# Nanobody edits against a ribosomal subunit interface protein

The target is a ribosomal subunit interface protein from Bacillales, possibly a single domain of it: MIRFEIHGDNLTITDAIRNYIEEKIGKLERYFNDVPNAVAHVKVKTYSNSATKIEVTIPLKNVTLRAEERNDDLYAGIDLINNKLERQVSKI

The starting nanobody, numbered sequentially like the target: QVQLQESGGGLVQPGGSLRLSCAASGSTFSRYIMGWYRQAPGKQREQVATIRNEEYIYYADSVKGRFTISRDNAKNTVYLQMNSLKPEDTAVYYCNAESIYGRGAGEQSWGQGTQVTVSS

Predicted starting complex, target first:
């Protein structure tokens, strides 16, 4: 089970945002071996000029998964992050 | 910025049903995630259901299988169909709109609330 540490910079991490991140990215645990003690570190930042940046880092035993995305739609950004992380974990 | 008005609350017996409605005005409805929250006396407000679109709908465990959230973007309205109501569902139910886009992402607007009382 992936634990989540989610930090917002210039925005509040609401229940809706937290639930979407955890549901979408949490499904990656099906690719982790044996007994994963994985922690997903998520940073979400808004900029004064419009875009939202999302950074996700998941340190694993022998590799660190990392993706970042900049998107006007926070939820689309999370979808794209998940796609990037899924590609990374599939190459291990 | 968005204004929200709930309706449909009332008194109902256990096992009964109610349908809550929340009309939104003053902004572009499709730019929001819509949700229902509830607060019982002496308790903190809790999330009940949230809807972004047909691909993302969230329900709290306590209401799964009994409540259904939906939205009608043409009418700028979100609904909560509440079936198999229990006394523990008694609360003020609040409509919530959360901005999806840009630097306003995560900013929330709230309705005034509508009382739901489930009592025999």
């Amino acid at each position: 089970m992936i634990r989540f540490e989610i930090h917002g910079d210039n925005l509040t991490i609401t229940d809706a945002i937290r639930n979407y991140i955890e549901e979408k990215i949490g499904k990656l645990e099906r690719y982790f071996n044996d007994v994963p003690n994985a922690v997903a570190h998520v940073k979400v930042k808004t900029y004064s000029n419009s875009a939202t940046k999302i950074e996700v880092t998941i340190p694993l035993k022998n590799v660190t998964l990392r993706a970042e995305e900049r998107n006007d739609d926070l939820y689309a950004g999370i979808d794209l992050i998940n796609n990037k992380l899924e590609r990374q974990v599939s190459k291990i | 910025q968005v204004q929200l008005q709930e309706s449909g609350g009332g008194l109902v017996q256990p096992g009964g049903s109610l349908r809550l409605s929340c009309a939104a005005s003053g902004s572009t409805f499709s730019r929001y995630i819509m949700g229902w929250y509830r607060q019982a006396p002496g308790k903190q407000r809790e999330q009940v259901a949230t809807i972004r679109n047909e691909e993302y709908i969230y329900y709290a465990d306590s209401v799964k299988g009994r409540f259904t959230i939906s939205r009608d973007n043409a009418k700028n309205t979100v609904y909560l169909q509440m079936n198999s109501l229990k006394p523990e569902d008694t609360a003020v139910y609040y409509c919530n709109a959360e901005s999806i886009y840009g630097r306003g992402a995560g900013e929330q607007s709230w309705g005034q609330g509508t009382q739901v009382t489930v009592s025999s």

All structures and binding verdicts here are predictions from modelled interfaces, not measurements.

## CDR2 and CDR3 near the target's Asp72 and Asp73

What happens when the binder's CDR2 takes Thr50Pro and Arg52Tyr together?

Result: The candidate is a poorer predicted binder than the start. Arg52 forms a salt bridge with the target's Asp73 and a hydrogen bond with its Tyr20. Tyrosine rests against the target's Tyr20 and Tyr75 and bonds to the Ala16 backbone, but cannot pair charges. That loss may matter, though the proline, which makes no lasting contact, could also contribute.

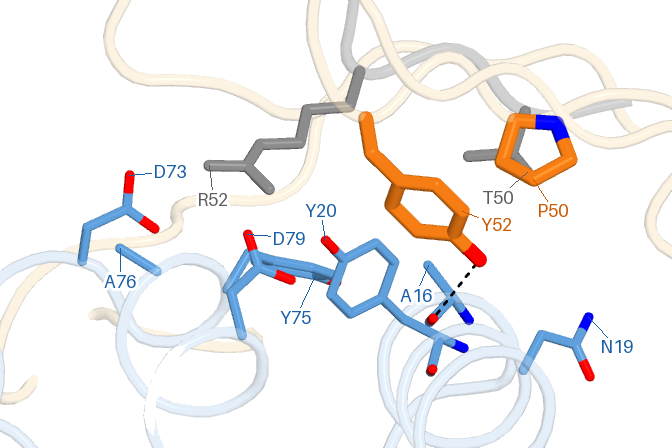
Thr50Pro and Arg52Tyr near the target's Ala16, Tyr20, Asp73 and Tyr75, with old side chains gray, new ones orange and target residues blue. The close-ups each come from a single predicted structure, whose polar contacts are dashed; the description keeps to bonds found in a majority of the models.

What does Gly102Arg do in CDR3?

Result: It gives a better predicted binder, which becomes the running best. Glycine offers only a backbone hydrogen bond to the target's Asp72. Arginine keeps it, adds a salt bridge to the same residue, lies against the target's Ser50 and bonds to the Asn49 backbone. A long, positive side chain seems well matched to this acidic spot.

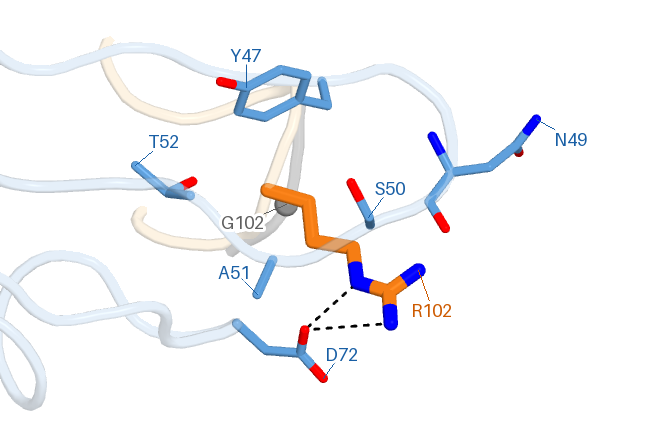
Gly102Arg with the target's Asn49, Ser50 and Asp72.

Does shortening a CDR3 acid, Glu98Asp, matter?

Result: Predicted binding is about level, so the running best stays. Either acid touches and hydrogen-bonds to the target's Thr14, which suggests some tolerance in length.

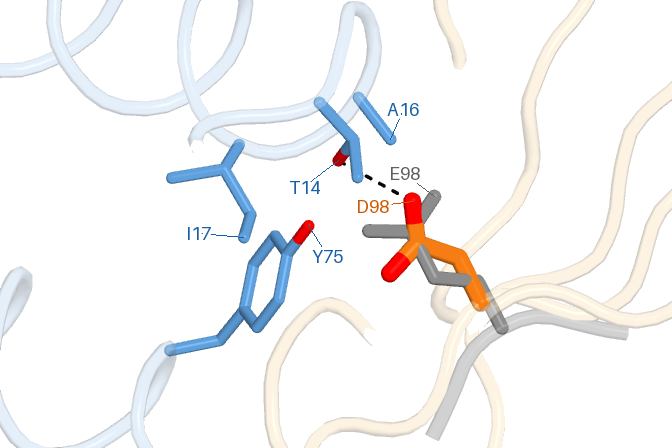
Glu98Asp beside the target's Thr14, Ala16 and Tyr75.

What about removing a CDR3 hydroxyl with Tyr101Phe?

Result: This is a poorer predicted binder and is dropped. Both rings sit against the target's Asp72, while the binder's Arg102 loses its bond to the target's Asn49 backbone. A polar group may suit this acidic neighbourhood, but the contacts do not settle the cause.

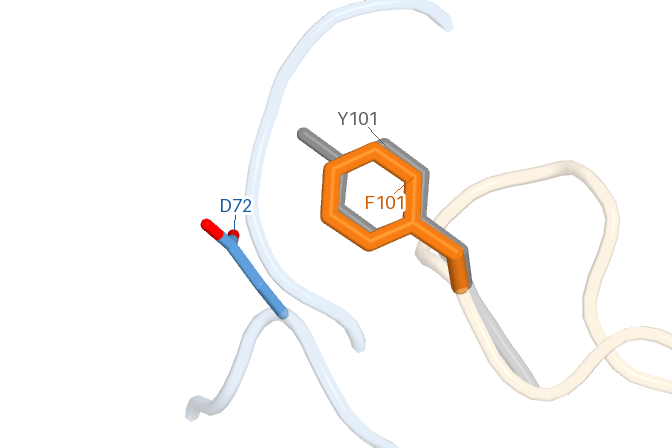
Tyr101Phe next to the target's Asp72.

## CDR2 and the helix bearing Tyr20

How does the binder respond to Tyr56Lys in CDR2?

Result: It becomes a far poorer predicted binder than the running best. Lysine still meets the target's Tyr20, but the binder's Arg52 no longer bonds to that residue, and its Ala105 leaves the target's Leu74. A flexible, charged chain is plausibly a weak substitute for a hydrophobic surface against an aromatic ring.

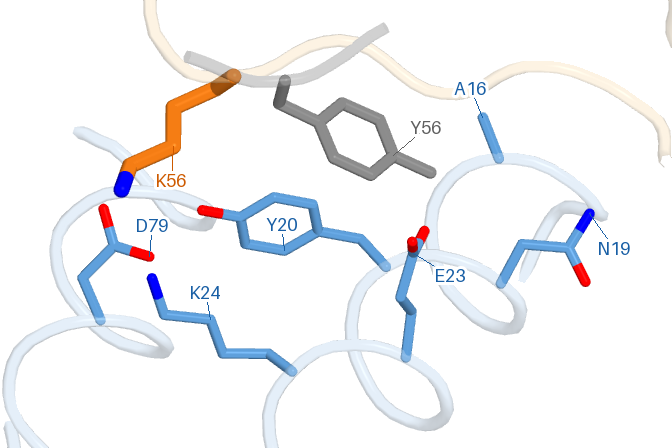
Tyr56Lys among the target's Tyr20, Glu23 and Asp79.

Does the nearby Tyr58Phe make a difference?

Result: The candidate is neither a better nor a poorer predicted binder, and is not kept. Tyrosine only grazes the target's Asn19 and Glu23, and phenylalanine only Asn19, so the hydroxyl apparently contributes little.

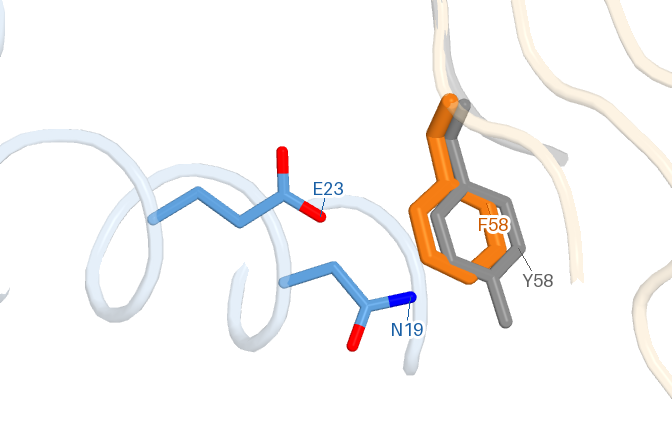
Tyr58Phe facing the target's Asn19 and Glu23.

What if Tyr56Ser in CDR2 is combined with Arg102Gln in CDR3?

Result: The pair makes a far poorer predicted binder. Serine hydrogen-bonds to the target's Tyr20 and Asp79, but the binder's Arg52 loses its hold on those residues and on Tyr75. Glutamine retains contact with the target's Ser50 while giving up Asp72 and Asn49. Lost bulk and lost charge are both plausible causes.

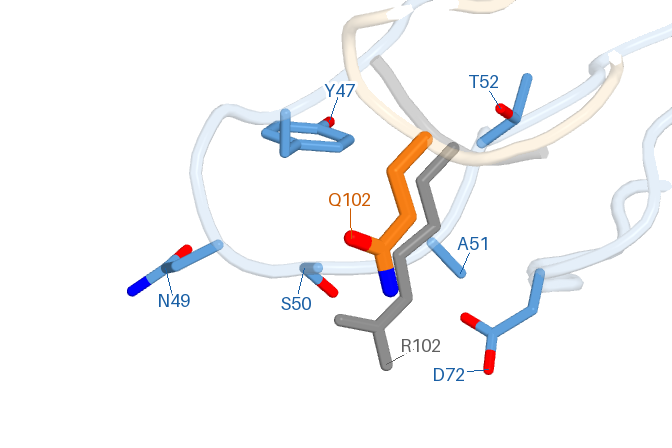
Arg102Gln with the target's Asn49, Ser50 and Asp72.

Where does Thr50Ile leave CDR2?

Result: Predicted binding hardly moves, and the running best stands. Threonine just brushes the target's Ala16 and isoleucine finds no steady partner, so this position seems peripheral.

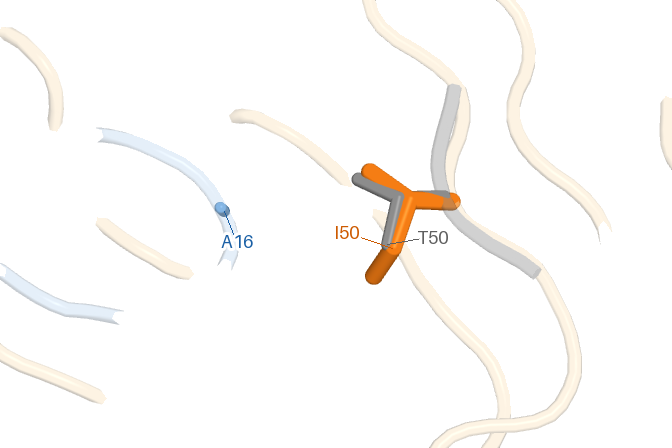
Thr50Ile near the target's Ala16.

## CDR3 and the target's loops

How does an aromatic ring fare in CDR3, with Arg103Phe?

Result: A poorer predicted binder emerges. Both side chains lie along the target's Tyr47 and Ser48, but only arginine hydrogen-bonds to Ser48. This loop may reward polar bonding as well as surface contact.

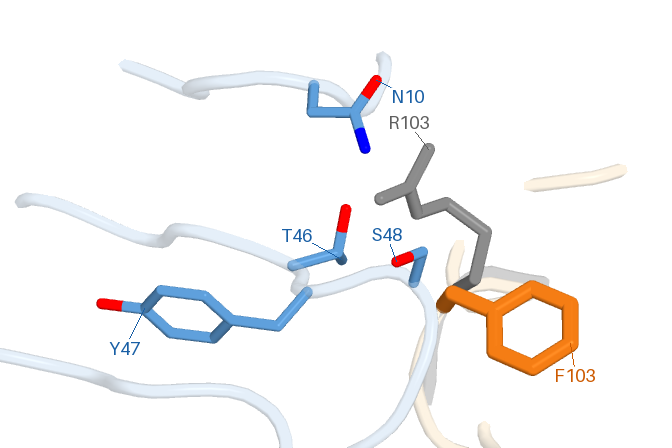
Arg103Phe beside the target's Tyr47 and Ser48.

And a small polar residue in CDR3, with Ile100Ser?

Result: This candidate is a better predicted binder and takes over as the running best, carrying Arg102 and Ser100. Serine preserves the backbone bond to the target's Leu74 and the contact with Tyr75. Where isoleucine merely presses against the target's Asp73, serine hydrogen-bonds to it, probably a better match for a carboxylate.

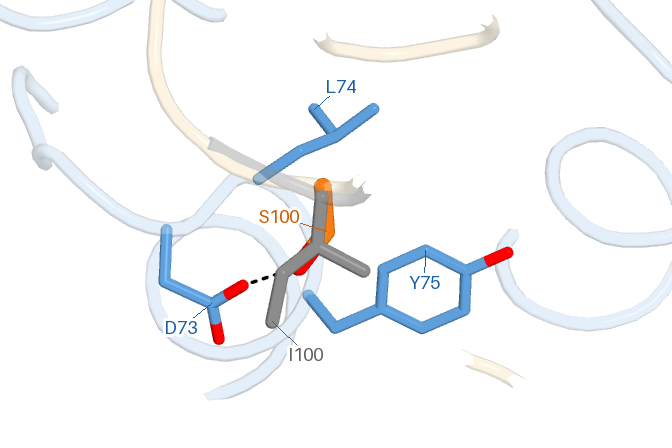
Ile100Ser with the target's Asp73, Leu74 and Tyr75.

What follows from pairing Arg103Gln with Ala105Ile in CDR3?

Result: Together they yield a far poorer predicted binder. Isoleucine extends alanine's contact with the target's Leu74 to Leu11 and Thr52, while glutamine only skims the loop around Ser48. The binder's Arg52 loses its salt bridge to the target's Asp73, and Arg102 its backbone bond to the target's Thr52. Added bulk may shift CDR3, but neither edit is isolated.

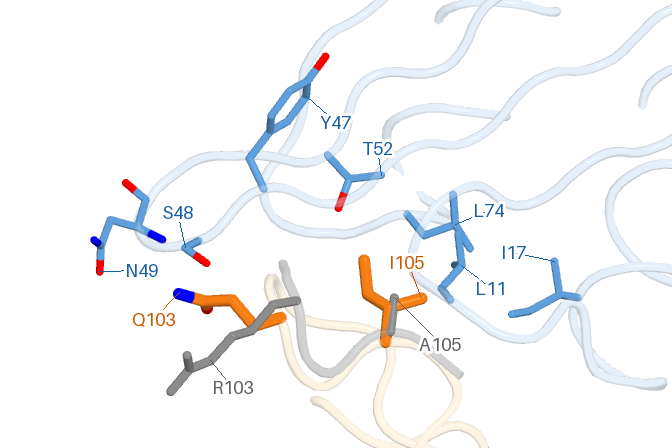
Arg103Gln and Ala105Ile near the target's Leu11, Ser48, Thr52 and Leu74.

What if two binder arginines change at once, through Arg52Asp and Arg103Tyr?

Result: The candidate is a far poorer predicted binder, with no reliable placement on the target, so its contacts cannot be read. In the running best, Arg52 bridges to the target's Asp73 and Asp79, and Arg103 touches its Ser48. An aspartate facing those acids would be expected to repel them, although the tyrosine may share the responsibility.

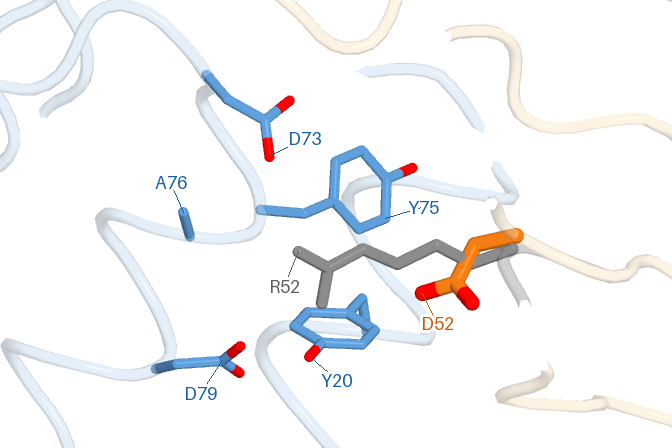
Arg52Asp overlaid on the earlier design's pose, near the target's Tyr20, Asp73 and Asp79.

How do Glu98Asp and Arg102His behave together in CDR3?

Result: They make a far poorer predicted binder. Aspartate keeps the hydrogen bond to the target's Thr14. Histidine retains the backbone bond to the target's Asp72 and bonds to the Ser50 backbone, but loses the salt bridge and the links to Asn49 and Thr52. Since Glu98Asp alone was neutral earlier, the shorter, mostly uncharged histidine is the likelier cause.

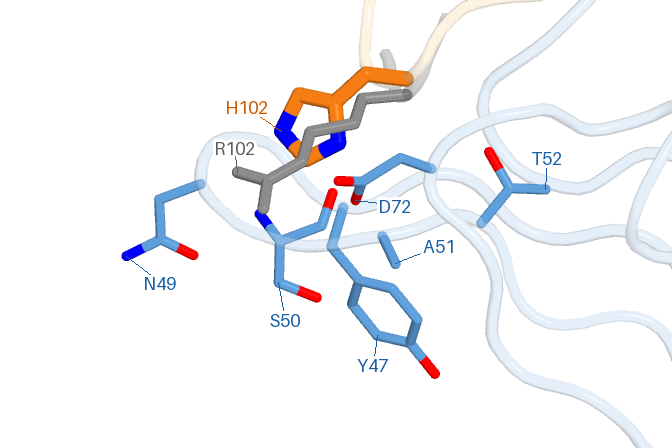
Arg102His with the target's Asn49, Ser50, Thr52 and Asp72.

What about Ser100Asp alongside Arg102Gly?

Result: Here the candidate is a far poorer predicted binder. Aspartate puts negative charge beside the target's Asp73, where serine supplied a hydrogen bond. Glycine keeps only the backbone bond to the target's Asp72. Both edits plausibly worsen the charge match with this acidic pair.

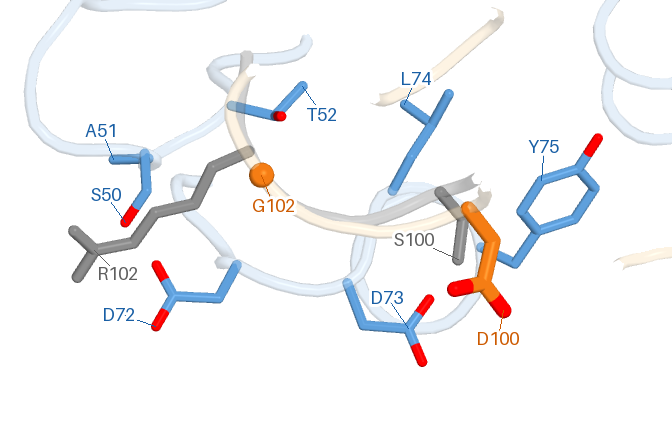
Ser100Asp and Arg102Gly around the target's Asp72, Asp73 and Tyr75.

## The helical face and neighbouring loops

What comes of changing both of these CDR2 tyrosines, with Tyr56Ile and Tyr58Trp?

Result: The combination is a better predicted binder and is carried forward. Isoleucine touches the target's Tyr75 and Asp79 as well as Tyr20. Tryptophan spreads from the target's Asn19 across Tyr20 and Glu23, hydrogen-bonding to the latter, which also gains a salt bridge from the binder's Lys64. Broader coverage of the helices seems to outweigh the binder's Arg52 losing its contacts with the target's Tyr20, Tyr75 and Asp79. The credit belongs to the pair.

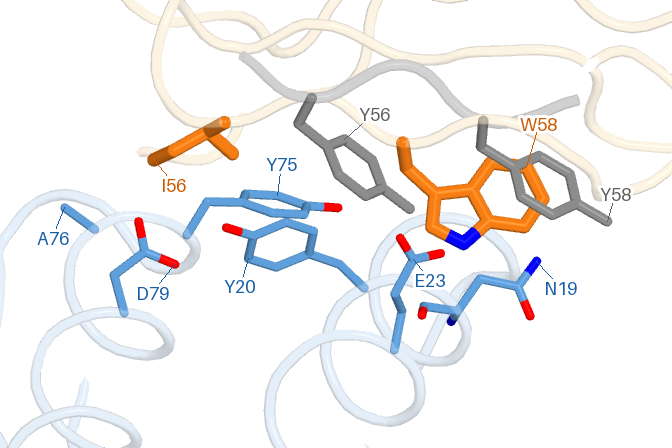
Tyr56Ile and Tyr58Trp against the target's Asn19, Tyr20, Glu23, Tyr75 and Asp79.

What does Gly106Glu do to CDR3?

Result: It produces a far poorer predicted binder that cannot be placed with confidence. Glycine lies lightly against the target's Thr12, Thr14 and Ile17. There may be no room for a charged side chain, or the loop may need glycine's flexibility.

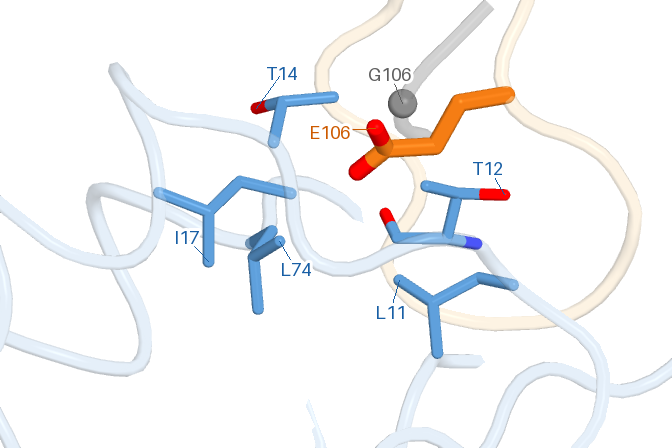
Gly106Glu overlaid on the earlier design's pose, near the target's Thr12, Thr14 and Ile17.

How does a hydrophobic side chain do in CDR3, with Arg102Leu?

Result: This single edit gives a far poorer predicted binder. Leucine still touches the target's Asp72 and keeps the backbone bond to it, but the salt bridge and the contacts with Ser50 and Thr52 disappear. With the glycine, glutamine and histidine variants, this points to arginine's charge and reach as what counts.

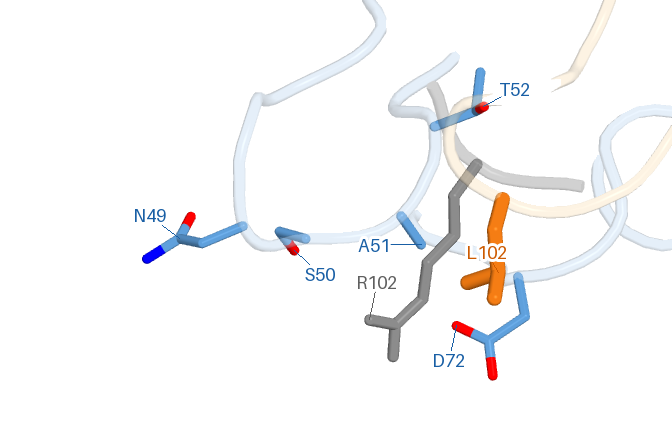
Arg102Leu with the target's Ser50, Thr52 and Asp72.

Does swapping isomers in CDR1, Ile33Leu, change anything?

Result: The candidate is a better predicted binder and becomes the running best. Both residues rest against the target's Tyr75, so the contacts do not explain the gain. Leucine's branching may simply fit the ring more comfortably.

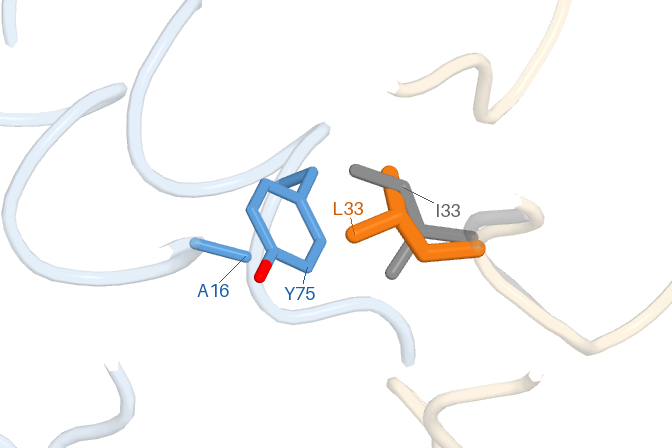
Ile33Leu near the target's Ala16 and Tyr75.

What happens with Glu55Arg in CDR2 plus Tyr101Gln in CDR3?

Result: Predicted binding is essentially unchanged, and neither edit is kept. Either residue at binder position 55 only grazes the target's Tyr20 and Asp79. Glutamine contacts the target's Asp73 as well as Asp72, so position 101 may need polarity more than a ring. The binder's Arg102 again loses its bond to the target's Asn49, making that loss a doubtful explanation for the Tyr101Phe result.

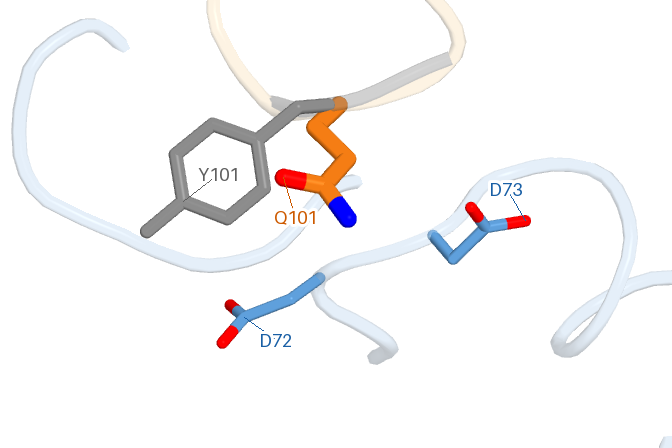
Tyr101Gln beside the target's Asp72 and Asp73.

## The whole interface

The overall best carries Ile33Leu, Tyr56Ile, Tyr58Trp, Ile100Ser and Gly102Arg. It is a far better predicted binder than the start, with a confidently modelled interface.

Its sequence: QVQLQESGGGLVQPGGSLRLSCAASGSTFSRYLMGWYRQAPGKQREQVATIRNEEIIWYADSVKGRFTISRDNAKNTVYLQMNSLKPEDTAVYYCNAESSYRRGAGEQSWGQGTQVTVSS

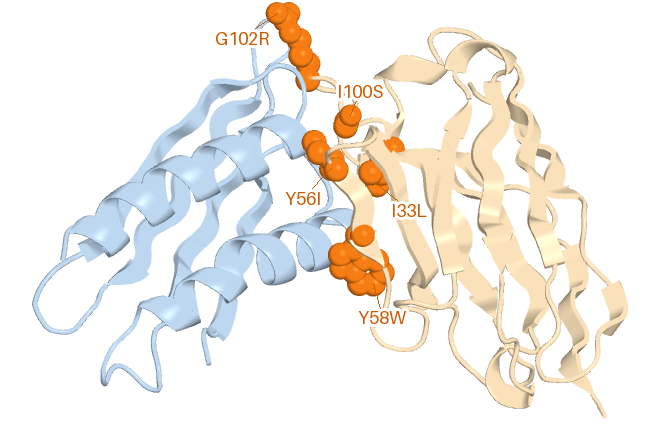
The final complex, with the target pale blue, the binder pale orange and side chains that differ from the start as orange spheres.

The predictions favor a binder that meets the target's Asp72 and Asp73 with positive charge and hydrogen-bond donors. Binder Arg102 pairs with Asp72, while Arg52 and the small Ser100 engage Asp73, and CDR3 bonds backbone to backbone with the target's Asp72 and Leu74. Around these, they favor arginine at binder position 103 for the target's Ser48 loop, a polar group at 101, and an acid of either length at 98 for the target's Thr14.

On the helices, they favor hydrophobic coverage: binder Leu33 against the target's Tyr75, and Ile56 together with Trp58 across the target's Tyr20, Tyr75, Asn19 and Glu23. The binder's framework residues Gln47 and Lys64 add polar contacts there, though neither was varied.

The predictions argue against replacing binder Arg102, putting lysine at 56, phenylalanine at 101 or 103, or glutamate in place of Gly106. Less firmly, because these came in paired edits, they disfavor acids at 52 or 100, serine at 56 and extra bulk at 105.